# Designing a nanobody against MotB

The target is flagellar motor protein MotB from Paraflavitalea sp. BL16E.

Target sequence: MEVKTKSDSLNMVLTNNLTRSLSREELKEVDVQVLKGVVYISLADNMLYKSGSYEVNERAEQTLSKIAKIIMDYRDYDVLIEGNTDNVPINTANEQMRNIRNNWDLSALRATSVALYLQEHFGVDPKRLTAGGRGEWNPLVANDTELGKQRNRRTQIIITPKLDQFMDLIDKAPEE

Starting nanobody (numbered sequentially, not by an antibody scheme): EVQLVESGGGLVQAGGSLRLSCVASGITFGLDNYAWYRQPPGNERDWVATISPVGLYYADSVKGRFTVSRDNAKNTLYLQMNSLEPEDTATYYCWDIYDWIWGQGTLVTVSS

Predicted structure:
Amino acid sequence: MEVKTKSDSLNMVLTNNLTRSLSREELKEVDVQVLKGVVYISLADNMLYKSGSYEVNERAEQTLSKIAKIIMDYRDYDVLIEGNTDNVPINTANEQMRNIRNNWDLSALRATSVALYLQEHFGVDPKRLTAGGRGEWNPLVANDTELGKQRNRRTQIIITPKLDQFMDLIDKAPEE
Amino acid sequence: EVQLVESGGGLVQAGGSLRLSCVASGITFGLDNYAWYRQPPGNERDWVATISPVGLYYADSVKGRFTVSRDNAKNTLYLQMNSLEPEDTATYYCWDIYDWIWGQGTLVTVSS
């Protein structure tokens, strides 16, 4: 058994607990990865949001509640919610989207809707949440097929060490 | 194990009030993160209100009419429902968010 950092061990426990709490059907719509001590929970937008909207779909309730429980169990972490789109321009004929200028706005509003949902439905501490949009500028794959566009339409819930842990590292920086 | 029992439902005329109770037993860490949900006849469960250490939150449809509270000495959560409308007709459930435990529900019927 090789020695692992405390952060790596906690991230593996977090990932295992989340994966075990999800049903087989939920696991088809949720991807969980650990990369360099950061946990990425990727959710397809068609699962999360009502069609043509930034409003969270009620069917996402169960999945988001399980993520909220993990967030509340692991209180030493911060949570970034990152919205992402494909490269298709906003359809301004949609009533719910008529005040949304572009994919930057859509992705940010979607991330905000998830943050509010976690706070209001499950009581997740808002001091731990950050919501942000990347628009179409963080594609997972090329936008040249409908499948590729579908893969790019995703929201990531990213679990990271808190800023004060970063500041602790700065305080421990070696003297000159 | 945590068990939740709701009560206080019944038939009430539009404009009336009811107070629902949810008695919790077997709790380990107090009444921290709890929610009220409702299921209208033939429909899915809808979120109503949440009580947590970080705040009290309400669905837009009930904001200003419903108030969630708790009495830690009695391990009881309350939902005070005022200015009831026929659209509030539903089975009301309390939910222990952290432990993933639902109550059995209590039926509220609001007549015109």

Every structure and effect on binding described here comes from computation, not experiment.

## 1. Ser52Ala and Val54Ala

Both mutations shrink side chains in the binder's CDR2. Ser52 grazes target Gly123, and Val54 rests against target Gly123, Asp125 and Pro126.

Following these mutations, the target is predicted to be bound better than by the starting design, so this candidate becomes the parent. Ala52 settles against Gly123, while Ala54 keeps only Pro126. Small nonpolar groups may suit this turn of the target, though neither mutation can be credited alone.

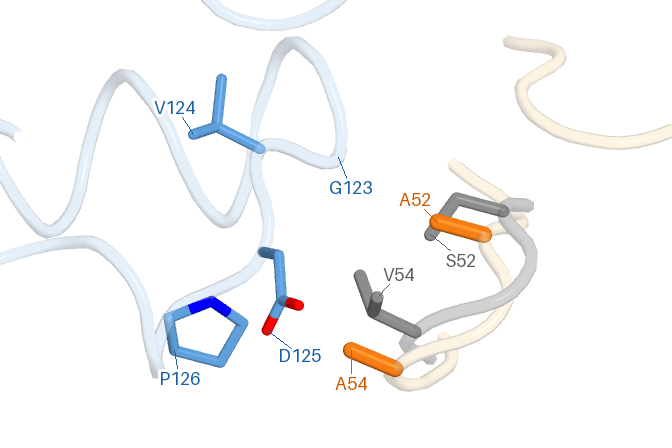
Ser52Ala and Val54Ala beside target Gly123 to Pro126, with old side chains gray, new ones orange and target residues blue. Here and below, any dashes link polar atoms that lie close in one sampled model; a bond that most other predictions lack is treated as absent in the text.

## 2. Tyr98Arg and Trp100Phe

In CDR3, Tyr98 touches target Asp73 and hydrogen-bonds through its backbone to target Lys69. Trp100 lies across Ser65, Lys66 and Lys69 on the same helix.

Against the parent, the predicted advantage goes to the candidate, and both mutations carry forward. Arg98 keeps the backbone bond, Phe100 covers the same patch, and binder Trp95 gains contact with Ser65. Arginine might complement Asp73, but no salt bridge appears, so the cause is uncertain.

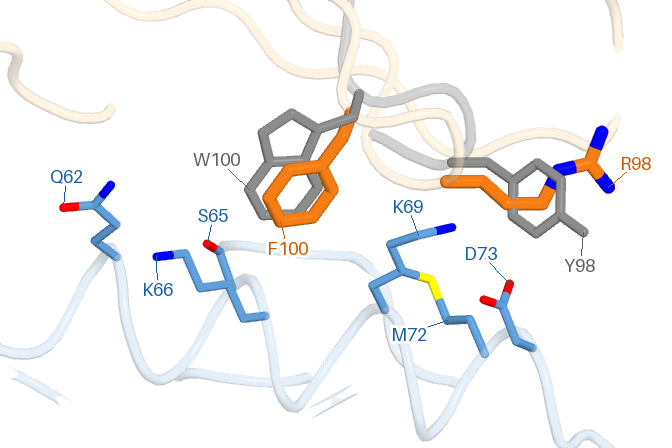
Tyr98Arg and Trp100Phe near target Ser65, Lys66, Lys69 and Asp73.

## 3. Ile97Val and Arg98Ser

CDR3 residue Ile97 leans on target Phe122, while Arg98 makes its backbone bond to target Lys69.

The computed call is binding greatly weakened relative to the parent, which stays. Val97 and Ser98 preserve both interactions, so the contacts do not explain the drop. Shorter side chains may simply bury less surface.

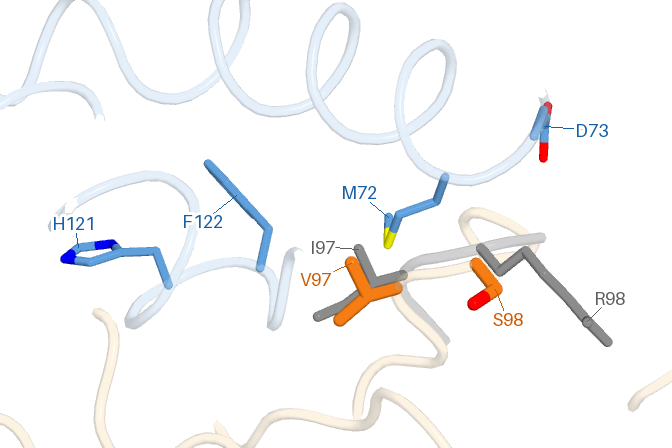
Ile97Val and Arg98Ser near target Met72, Asp73 and Phe122.

## 4. Ala54Val and Phe100Val

Ala54 in CDR2 touches target Pro126, and Phe100 in CDR3 covers target Ser65, Lys66 and Lys69.

Modelled binding deteriorates sharply versus the parent. Val54 regains Gly123 and Asp125, but Val100 only brushes target Gln62. Binder Ala52 loses Gly123, and Arg98 loses its backbone bond. Since the starting design accommodates Val54, the missing ring at position 100 is the likelier cause.

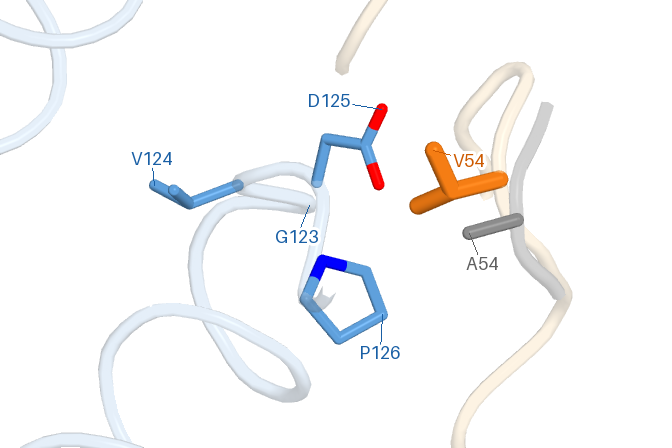
Ala54Val beside target Gly123, Asp125 and Pro126.

## 5. Asn33Thr and Ala35Asp

In CDR1, Asn33 hydrogen-bonds to the backbone of target Phe122 and Gly123. Ala35 just reaches target His121.

With these mutations, the target is expected to be bound far worse than by the parent, and no reliable arrangement of the complex emerges. Threonine may be too short to replace the amide's bonds, and aspartate may bring an unpaired charge into the interface.

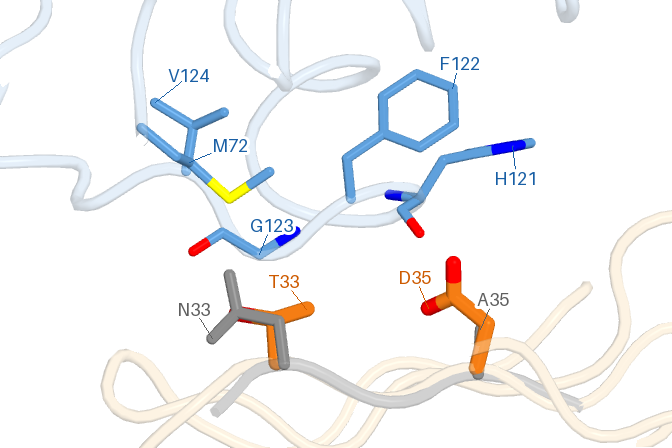
Asn33Thr and Ala35Asp overlaid on the parent's pose, near target His121, Phe122 and Gly123.

## 6. Asn33Asp and Phe100Leu

This candidate alters the CDR1 amide that bonds to target Phe122 and Gly123, and the CDR3 ring over target Ser65, Lys66 and Lys69.

The parent holds a large predicted advantage, and the candidate's placement is uncertain. Aspartate resembles asparagine in shape but cannot donate hydrogen bonds to backbone carbonyls. Leucine is hydrophobic but lacks a flat face. Either could be responsible.

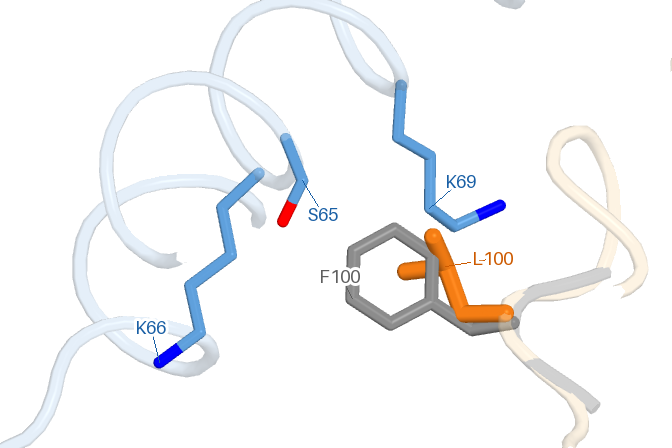
Phe100Leu overlaid on the parent's pose, beside target Ser65, Lys66 and Lys69.

## 7. Ala35Thr and Ile97Met

Ala35 in CDR1 sits at the edge of target His121, and Ile97 in CDR3 contacts target Phe122.

Binding is computed to be much weaker than the parent's. Yet Thr35 bonds to the His121 backbone, Met97 reaches target Ala68, Lys69 and Met72 as well as Phe122, and binder Asn33 gains Met72. The loss of binder Thr50's packing against His121 hardly explains the result. More contacts need not mean a better fit.

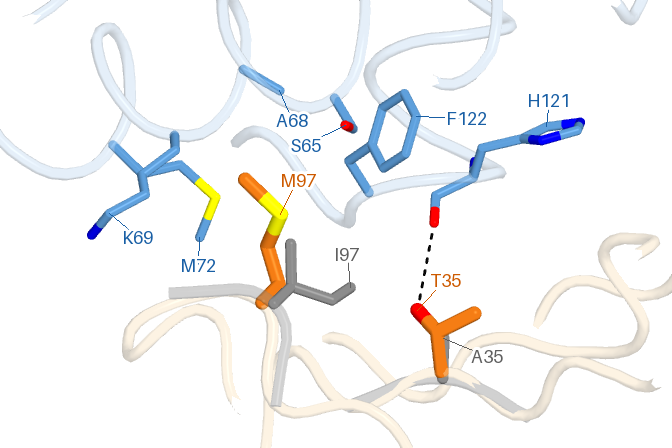
Ala35Thr and Ile97Met among target Ala68, Lys69, Met72, His121 and Phe122.

## 8. Ala35Gln and Phe100Trp

Both mutations add bulk: at CDR1 Ala35, which skims target His121, and at CDR3 Phe100, which covers target Ser65, Lys66 and Lys69.

Predicted binding improves over the parent, and this candidate takes its place. Gln35 lightly touches target His121, Phe122 and Gly123, while the restored Trp100 covers the familiar patch. Binder Thr50 no longer packs against His121, nor Ala52 against Gly123. A larger ring or glutamine's reach may fill space better, but their contributions cannot be separated.

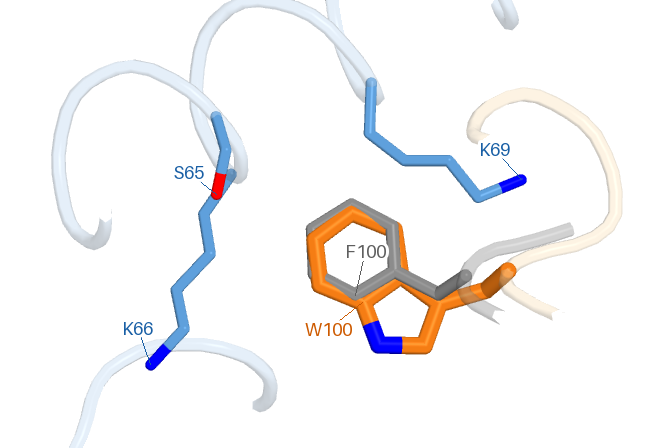
Phe100Trp against target Ser65, Lys66 and Lys69.

## 9. Ile97Val and Trp100Glu

In the new parent's CDR3, Ile97 touches target Met72 and Phe122, and Trp100 spans target Ser65, Lys66 and Lys69.

After these mutations, the target is predicted to be bound far worse than by the parent, with no dependable docking. Glutamate might seem a natural partner for lysines, but their hydrocarbon stems probably favor a ring. Val97 could also contribute.

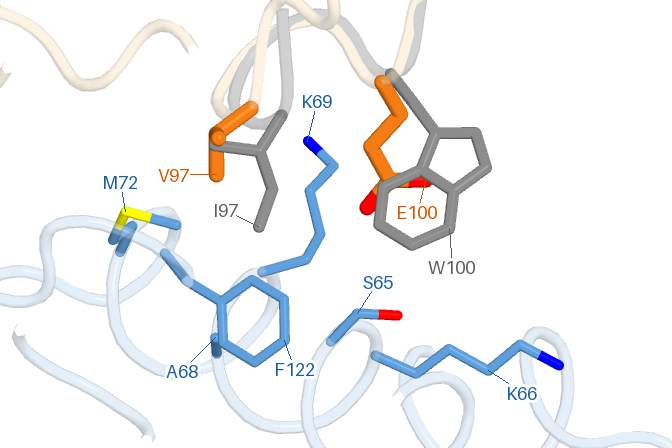
Ile97Val and Trp100Glu overlaid on the parent's pose, near target Lys66, Lys69, Met72 and Phe122.

## 10. Thr50Asn and Ile97Val

CDR2 residue Thr50 hydrogen-bonds to the backbone of target Glu120 and His121. CDR3 residue Ile97 meets target Met72 and Phe122.

The predicted comparison strongly favors the parent, and the candidate finds no convincing position. Asparagine may misplace the bonding group, and valine may underfill the hydrophobic patch. Every Val97 candidate fares poorly, though always with another mutation present.

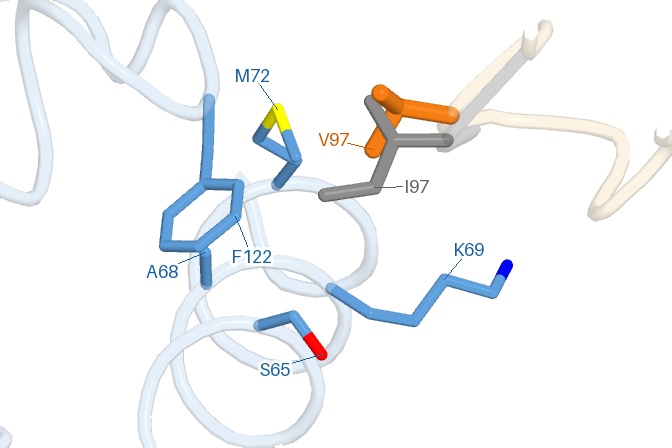
Ile97Val overlaid on the parent's pose, near target Met72 and Phe122.

## 11. Gln35Ala and Trp100Ser

Gln35 in CDR1 brushes target His121 to Gly123, while Trp100 in CDR3 rests on target Ser65, Lys66 and Lys69.

The modelled verdict is greatly weakened binding relative to the parent. The nanobody docks differently, and neither new residue holds a consistent contact. This sequence differs from candidate 2 only by serine in place of Phe100, which points to the lost ring.

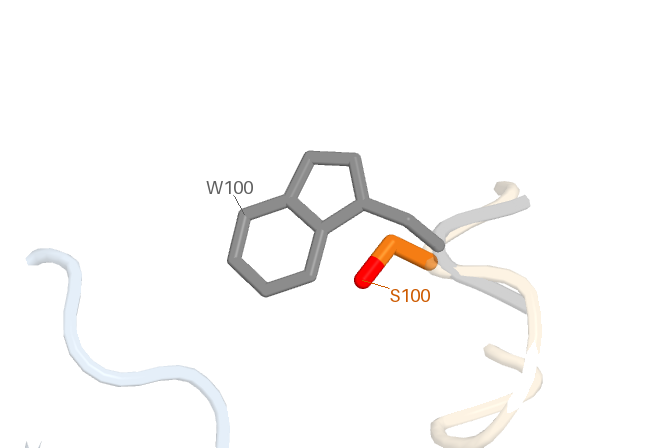
Trp100Ser with the parent overlaid on the new pose, where no target residue is close enough to draw.

## 12. Ala52Trp and Ala54Gly

In CDR2, Ala52 lies just within reach of target Gly123, and Ala54 contacts target Pro126.

Expected binding falls far below the parent's, and the complex cannot be modelled with confidence. Tryptophan may crowd the target's turn, while glycine removes the methyl group facing Pro126 and may loosen the binder's loop.

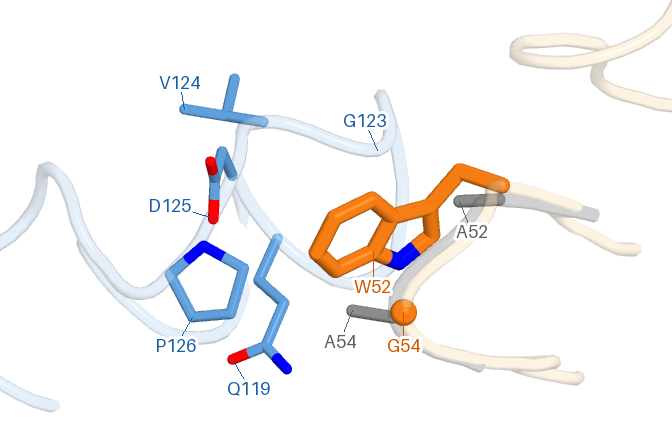
Ala52Trp and Ala54Gly overlaid on the parent's pose, near target Gly123 to Pro126.

## 13. Tyr57Phe and Trp95Tyr

Tyr57 in CDR2 hydrogen-bonds to target Gln119 and lies against it and Glu120. Trp95 in CDR3 bridges target Ser65 and Phe122.

Following these mutations, the target is predicted to be held much less well than by the parent, and the binding mode is unresolved. Both positions stay aromatic, so the missing hydroxyl at 57, the smaller ring at 95, or both probably matter.

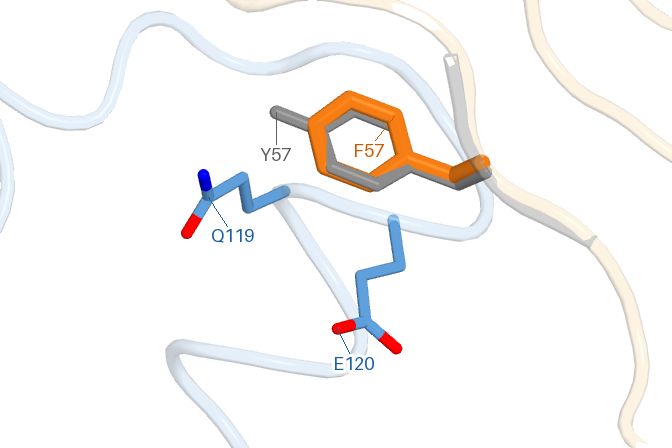
Tyr57Phe overlaid on the parent's pose, beside target Gln119 and Glu120.

## 14. Thr50Phe and Arg98Leu

Thr50 in CDR2 bonds to the backbone of target Glu120 and His121. Arg98 in CDR3 touches target Met72 and makes a backbone bond to target Lys69.

The computed advantage lies heavily with the parent, and the candidate has no trustworthy placement. Phenylalanine cannot replace threonine's hydroxyl and may crowd the helix end. Leucine could retain the backbone bond, but its own effect is unknown.

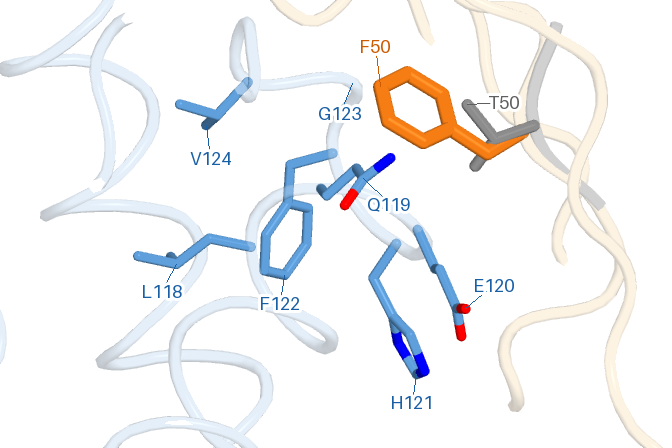
Thr50Phe overlaid on the parent's pose, near target Glu120, His121 and Phe122.

## 15. Gln35Ala and Trp100Asp

These mutations replace the CDR1 glutamine bordering target His121 to Gly123 and the CDR3 ring covering target Ser65, Lys66 and Lys69.

Binding is predicted to weaken greatly relative to the parent. The pose shifts, and neither new residue keeps a stable contact. Binder Asn33 loses its packing against Gly123, Ile97 loses Met72, and Arg98 loses its bond to Lys69. Since earlier parents tolerate Ala35, the likely lesson is that negative charge cannot substitute for the ring.

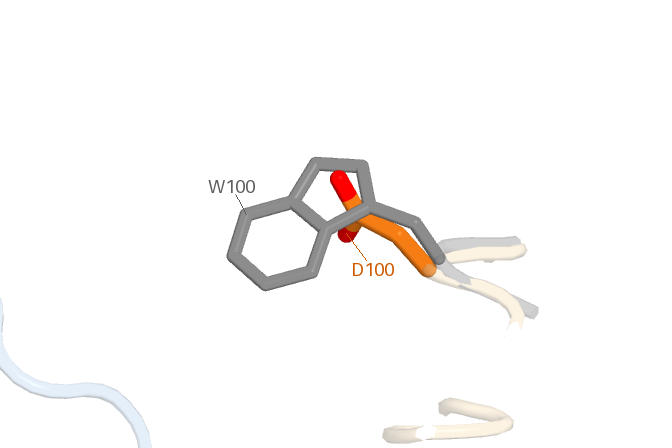
Trp100Asp with the parent overlaid on the new pose, where no target residue is close enough to draw.

## What the predictions favor

Candidate 8 is the best design, with a confidently modelled interface and far better predicted binding than the start. It carries Ala35Gln, Ser52Ala, Val54Ala and Tyr98Arg, with position 100 back at tryptophan.

Final sequence: EVQLVESGGGLVQAGGSLRLSCVASGITFGLDNYQWYRQPPGNERDWVATIAPAGLYYADSVKGRFTVSRDNAKNTLYLQMNSLEPEDTATYYCWDIRDWIWGQGTLVTVSS

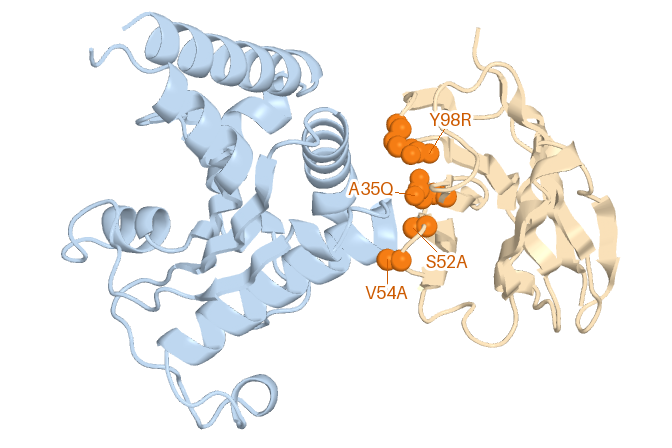
The final complex, with the target pale blue, the binder pale orange and side chains that differ from the start as orange spheres.

On the target helix spanning Ser65 to Met72, the predictions favor broad side chains from CDR3. Binder position 100 wants tryptophan or phenylalanine over Ser65, Lys66 and Lys69. Trp95 and Ile97 cover target Phe122, while Arg98 touches Met72 and bonds through its backbone to Lys69.

Along target Gln119 to Gly123, they favor neutral hydrogen-bonding groups: binder Asn33 and Thr50 for the backbone, and Tyr57 for Gln119. Glutamine fits at binder position 35, and alanines at 52 and 54 suit the turn toward Pro126. In the binder's framework, Tyr37 bonds to target Glu61 and Trp47 rests against Glu120 and His121, though neither is varied here.

Because mutations come in pairs, most single-position preferences are inferences. The predictions argue most clearly against a nonaromatic residue at 100, even an acidic one. They also discourage valine or methionine at 97, aspartate or threonine at 35, bulk at 52, and replacing the hydrogen-bonding side chains at 33, 50 and 57.